# A minibinder for a fibronectin type III-like domain

The target is a fibronectin type III-like domain-containing protein from Bacteroidota.

Target sequence: MYPFGYGLSYTTFAYSNLKVYPDTIQPDGKVTVSVDVKNTGKRDGQDVVQLYLRDVYSSVTTPRKNLKGFSRVSIKAGDTKTVTFELTSDELSLWNRQMKNVVEPGDFVVMVGSNSANLTLKKKFTVIGQ

Starting binder sequence: DTVVNTPKLLRAEPLPNGKEALFYVRMDEDTGQSLYAIFIYDKKNDELYFKDEKTTTEEEFLR

The predicted pose of the binder on its target:
Amino acid sequence: MYPFGYGLSYTTFAYSNLKVYPDTIQPDGKVTVSVDVKNTGKRDGQDVVQLYLRDVYSSVTTPRKNLKGFSRVSIKAGDTKTVTFELTSDELSLWNRQMKNVVEPGDFVVMVGSNSANLTLKKKFTVIGQ
Amino acid sequence: DTVVNTPKLLRAEPLPNGKEALFYVRMDEDTGQSLYAIFIYDKKNDELYFKDEKTTTEEEFLR
């Protein structure tokens, strides 16, 4: 099983400095996620930065890894770029058993990487609720 | 430095061997253009992989 060929890159990327702020919001609030992506190889290349979200309380019912953002970035060899995502109720809500679209209070884990198989950069934020 | 909108799943198409092609669109807030992407979801391993991204029309993307 190797490789996808469609995010083709002959270079390597390192992710660092994941920031998730504010770390506490109301259900109708906004969280900003930023991450630095460095091209650690010797060739210019493109990376598809992906953001996944896990609701700690109900993550087992979110199939397909819960992709909530992606961005393609071009980075020259040795350079670093910062990629930013915004998370609002559109990203945080789910349909409950009463068929209401709601944002669950609780902890959410933001995970960022170039693919879903190796998401090592993670940070938590909390939605306050009743 | 880019602020992005939530990707929207337009279509999930079954593939052989327990996989799905997932067709996403998002708005590039800076340009106002739609960006279309294909991911492959491997149900057996619970893994999602980026396959391709295109700046085409929705009709061409979903063809």

All structures and outcomes here are computed predictions, not laboratory measurements.

## The binder's strands and the target's L67 and F70

Q: In the binder's strand 4, L48 lies against target Y52 and L67 and hydrogen-bonds through its backbone to target S116, while F50 touches target V48. What does L48R + F50L do?

A: Predicted binding is weaker, and the mutant has no reliable placement. A charge among hydrophobic neighbours or the loss of a ring could be responsible.

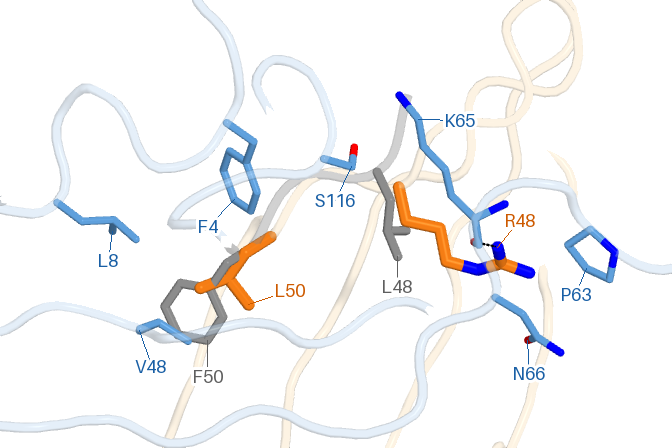
L48R + F50L near target V48, K65 and S116, with old side chains in gray, new ones in orange and target residues in blue. Each close-up shows one of several predicted models, with close polar atoms joined by dashes; only those that persist from model to model count as bonds in the text.

Q: Binder L35, in strand 3, has no lasting target contact. What if L35R + L48V changes it along with the leucine on target Y52 and L67?

A: The mutant scores below the working design, still the starting sequence, and its docking is uncertain. Valine may be too short, though the arginine could also contribute.

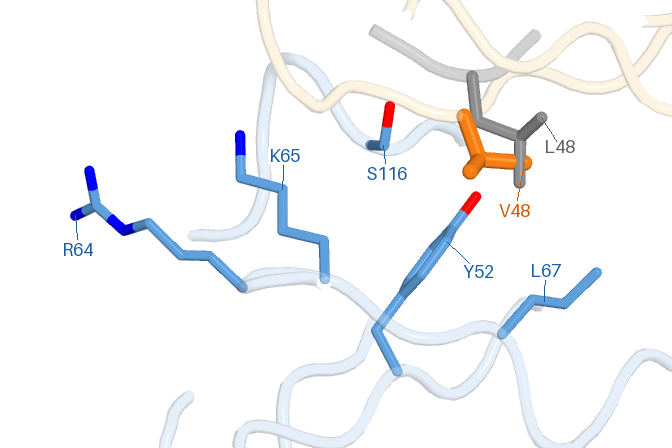
L48V beside target Y52, L67 and S116.

Q: Binder F39, in strand 3, rests on target Q50, L67 and F70, and Y49 meets target F4. How does F39L + Y49R fare?

A: Predicted affinity is lower, with no dependable pose. Two aromatic contacts change together, so either may matter.

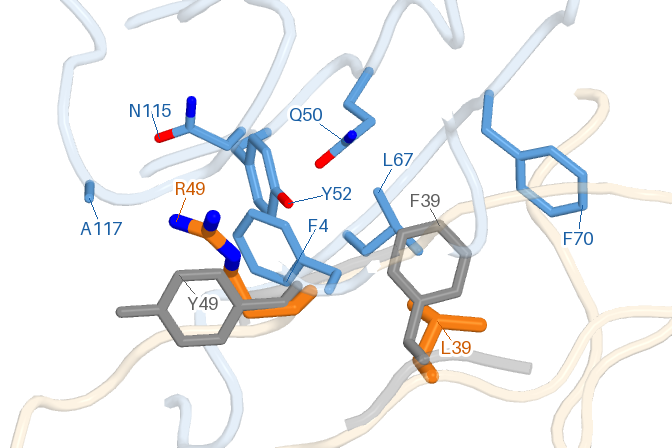
F39L + Y49R laid onto the earlier pose, near target F4, Q50, L67 and F70.

Q: Binder R26, in strand 2, lies along target F70 and hydrogen-bonds to its backbone, while Y41 touches target R64. What follows from R26A + Y41I?

A: This mutant is inferior by the score and cannot be placed with confidence. Alanine cannot make arginine's side-chain hydrogen bond, a plausible cost that is not separated from losing the tyrosine.

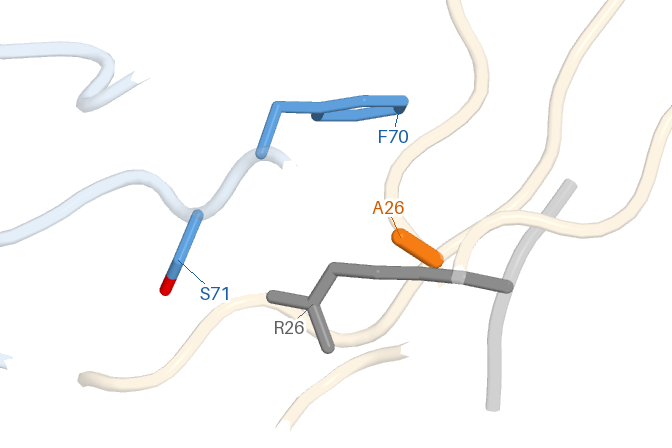
R26A beside target F70 and S71.

Q: What does F39L do alone, replacing the ring on target Q50, L67 and F70?

A: It is predicted to bind more weakly, and no clear pose emerges. Hydrophobicity seems insufficient here without phenylalanine's size and flat shape.

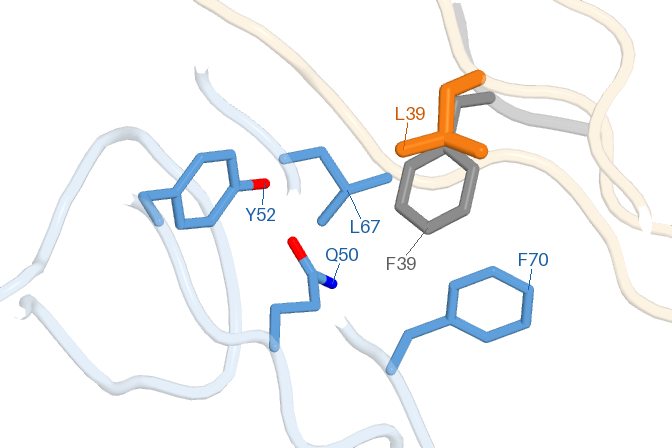
F39L facing target Q50, Y52, L67 and F70.

Q: And F39T, which offers the same three target residues a small polar side chain?

A: Predicted binding is again weaker, with the complex poorly defined. Threonine probably covers too little of the patch.

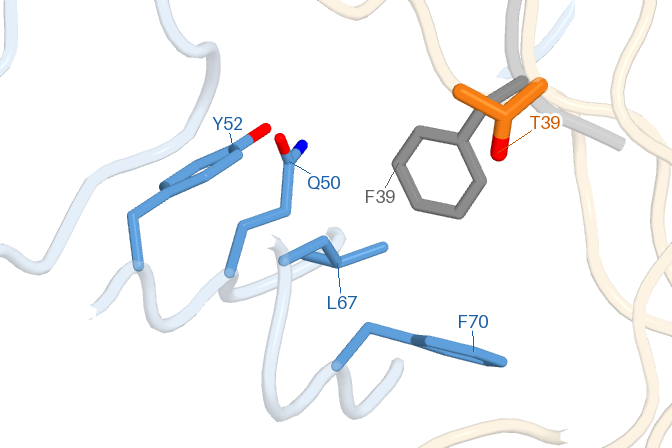
F39T laid onto the earlier pose, near target Q50, L67 and F70.

## Along and around strand 4

Q: Binder Y49 sits against target F4, and D52 only grazes target R72. What comes of Y49M + D52I?

A: The pair scores below the working design and leaves the binding mode unresolved. Losing an aromatic contact or a negative charge near the arginine could explain it.

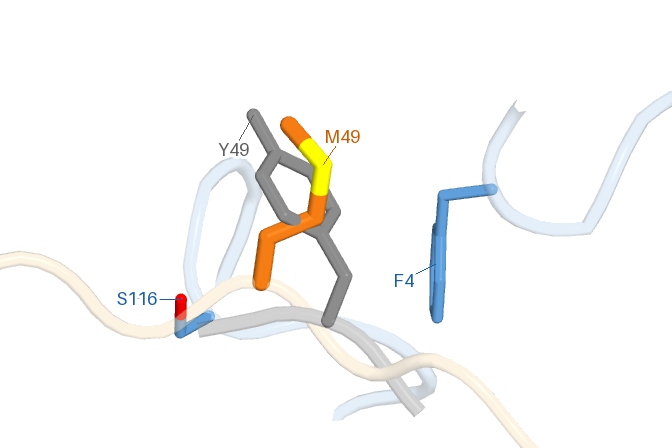
Y49M near target F4 and S116.

Q: Does L35W, a much larger side chain where the binder has no regular target contact, make a difference?

A: Predicted affinity is essentially unchanged, and the mutation is not kept. Tryptophan finds no stable partner either, suggesting that this position lies outside the interface.

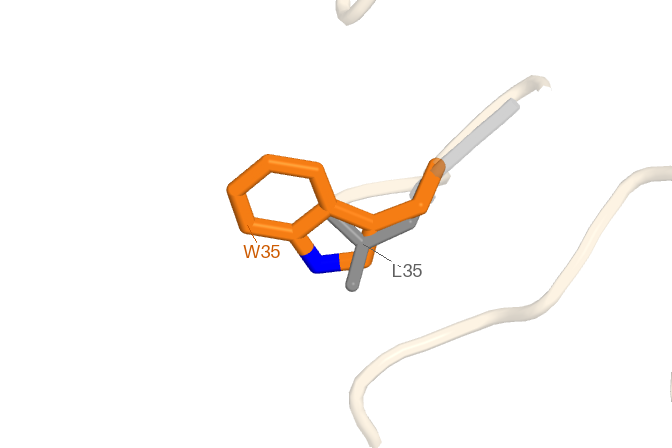
L35W, with no target residue close enough to draw.

Q: Binder E53 forms a salt bridge with target R72. What happens with E53K?

A: The mutant is predicted to bind more weakly and lacks a trustworthy pose. Reversing the charge likely turns attraction into repulsion.

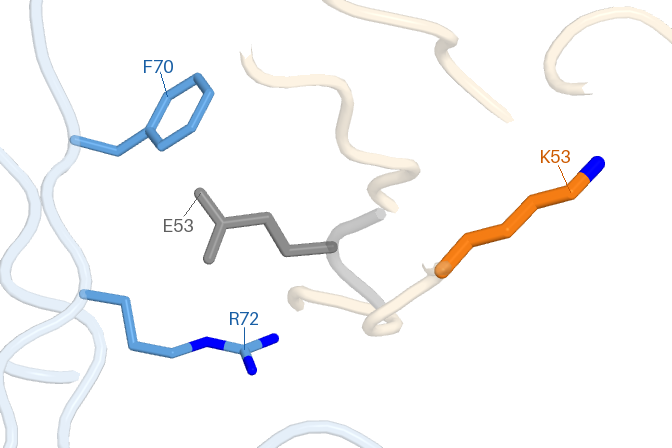
E53K laid onto the earlier pose, near target F70 and R72.

Q: What does L48Y do to the binder's contact with target Y52, L67 and S116?

A: Predicted binding is far stronger, and this becomes the working design. Tyrosine retains those partners, adds packing on target K65 and S116, and hydrogen-bonds to the K65 backbone. Its longer, polar-tipped ring probably suits a site that is hydrophobic with exposed backbone at its rim. Elsewhere, binder V3 gains target F85, and binder V4 and R26 gain target S71, while binder E20, L22 and Y41 lose target R64.

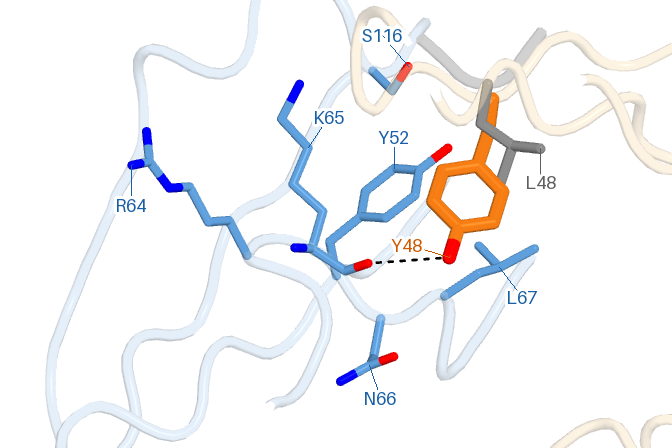
L48Y among target Y52, K65, L67 and S116.

Q: Binder F39 covers target Q50, L67 and F70, and Y48 now bonds to the target's K65 backbone. What about F39D + Y48F?

A: Predicted affinity is far lower, and no convincing placement is found. The mutant puts a charge on a largely hydrophobic patch and removes the tyrosine hydroxyl, and both may hurt.

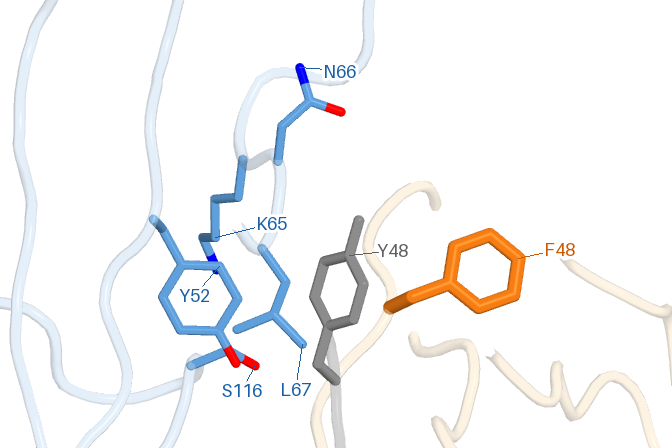
Y48F laid onto the earlier pose, near target Y52, K65 and L67.

Q: F39Y + Y48F keeps rings at both sites, moving the hydroxyl from beside target K65 to the patch at target F70. How does it compare?

A: It scores far below the working design, with an uncertain pose. Two rings appear not to be enough: the hydroxyl may be needed at 48, unwelcome at 39, or both.

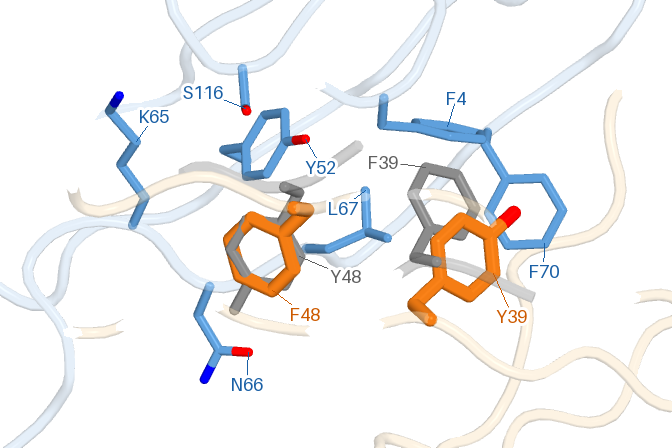
F39Y + Y48F near target Y52, K65, L67 and F70.

Q: Binder V4, in the N-terminal loop, touches target S71 and F85 and pairs its backbone with target T84. What if V4R + Y48S replaces it and the tyrosine by target K65?

A: Predicted binding is much weaker, and the docking is unreliable. Serine has a hydroxyl but lacks tyrosine's reach, and arginine may fit poorly against target F85. Neither effect is isolated.

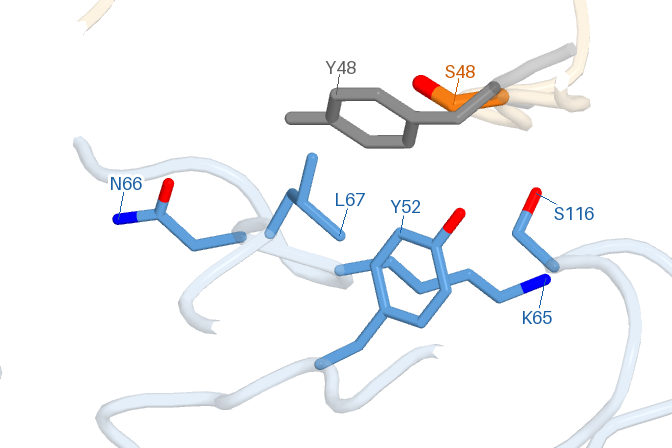
Y48S near target Y52, K65, L67 and S116.

## The N-terminal loop and strand 2

Q: Binder T6 touches and hydrogen-bonds to target E91, whereas V25 has no consistent target contact. What is the effect of T6P + V25L?

A: The mutant is superior by the score and becomes the working design. P6 only brushes target E91, and L25 stays off the target. Binder T2 gains backbone hydrogen bonds with target T82 and T84, and binder E29 bonds to target S71, while binder V3 loses target F85 and E86. Proline may stiffen the loop for backbone pairing, but leucine could be helping from within the fold.

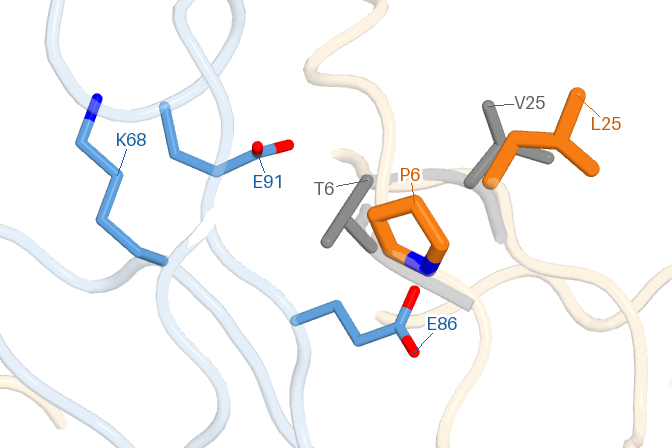
T6P + V25L, with target K68, E86 and E91.

Q: Binder R26 lies on target F70 and S71 and bonds to the F70 backbone, while K51 has no regular partner on the target. How does R26W + K51Y do?

A: It is predicted to bind far more weakly, without a well-defined pose. Tryptophan may be unable to mimic arginine's flexible reach and hydrogen bonding, though K51Y could share the blame.

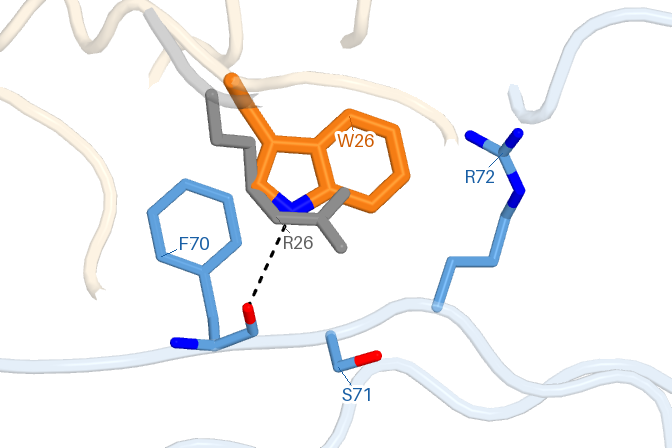
R26W beside target F70, S71 and R72.

Q: Binder D1 skims target K81 and T82, and T2 pairs its backbone with target T82 and T84. What does D1G + T2V bring?

A: Predicted affinity is higher, and both mutations join the working design. G1 just grazes target T82, and V2 keeps the same backbone bonds. The contacts do not explain the gain, although valine's preference for extended backbone might contribute.

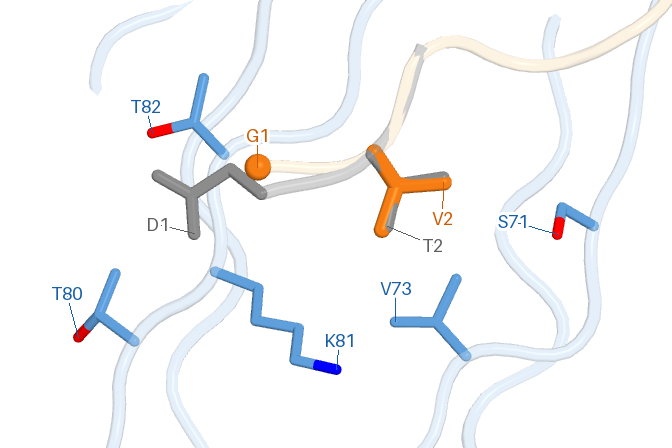
D1G + T2V near target V73, K81 and T82.

Q: Binder N5 sits in the same loop with no persistent target contact. Does N5A matter?

A: It scores about level with the working design, which keeps N5. Alanine makes no lasting contact either, so this side chain seems to contribute little.

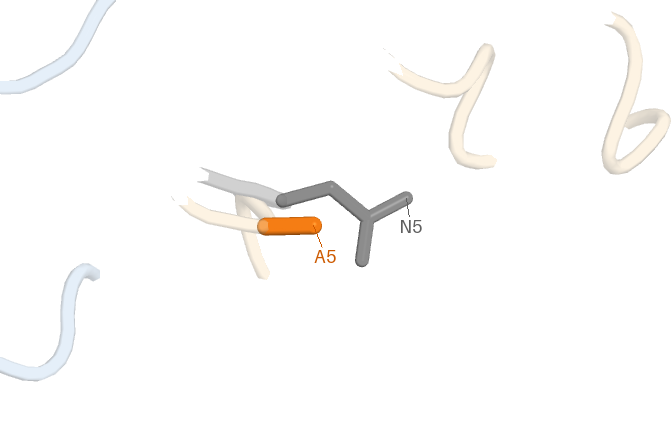
N5A, with no target residue near enough to show.

## The start of strand 4

Q: Binder E47 lightly touches target K65, S116 and A117. What happens with E47Y?

A: Predicted binding is far weaker. The binder shifts, Y47 holds no stable contact, and binder R26 and E29 lose their hydrogen bonds to target S71, with R26 also losing its packing there. Glutamate's faint contacts hardly account for so large an effect.

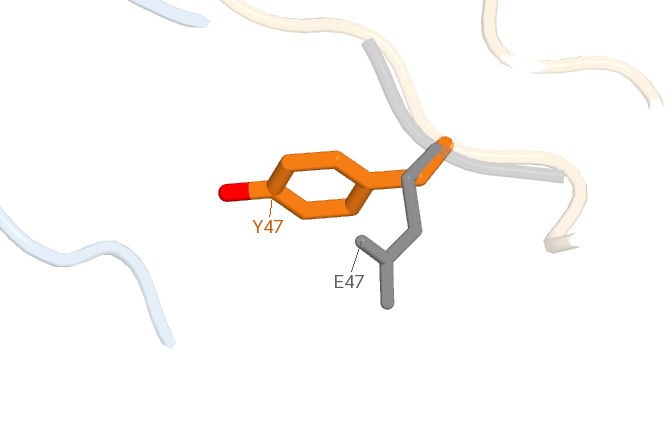
E47Y with the old binder laid onto the new pose and no target residue close enough to draw.

Q: What if E47S puts a small side chain in that spot by target K65, S116 and A117?

A: This mutant is also far inferior by the score. The pose moves, leaving S47 grazing target F70, S71 and T84, and binder R26 loses its bond to target S71. Since large and small replacements both displace the binder, the negative charge may help orient it.

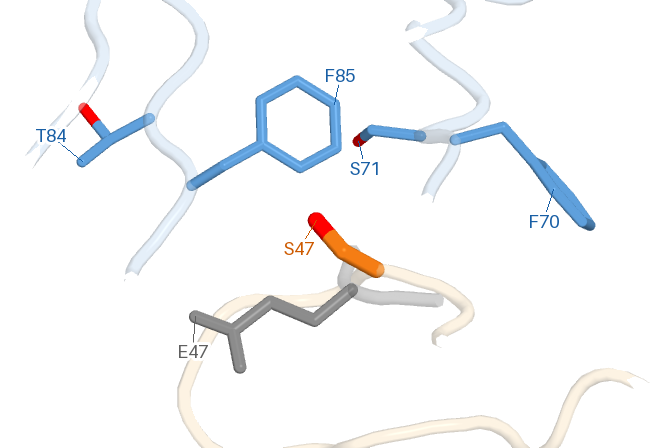
E47S with the old binder laid onto the new pose, near target F70, S71, T84 and F85.

## What the target wants

The best design carries D1G + T2V + T6P + V25L + L48Y. It scores far above the start, and its interface is predicted with confidence.

Final sequence: GVVVNPPKLLRAEPLPNGKEALFYLRMDEDTGQSLYAIFIYDKKNDEYYFKDEKTTTEEEFLR

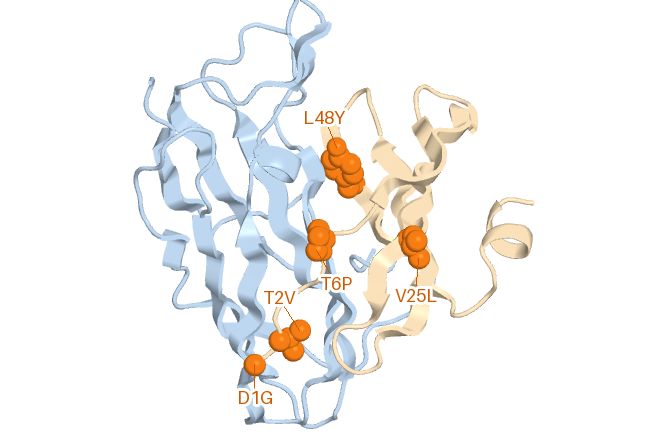
The final complex, with the target in pale blue, the binder in pale orange and the changed side chains as orange spheres.

The predictions favor tyrosine at binder position 48, packing on target Y52 and L67 and bonding to the target's K65 backbone, which binder D46 also engages. They favor phenylalanine at 39, which covers target L67 and F70 together with binder P7, Y24 and A37. Binder E53 should stay acidic opposite target R72, and E47 is best retained despite its slight contacts.

Binder R26 and E29 supply hydrogen bonds to target S71, while V2 and V4 pair backbones with the target strand bearing T82 and T84. The evidence for keeping binder V4, R26, Y49 and F50, like that for G1, V2, P6 and L25, comes only from paired mutations.

The predictions argue against smaller side chains at binder position 39, a positive charge at 53, and tyrosine or serine at 47. Positions 5 and 35 each tolerate the one substitution tested alone, without gaining from it.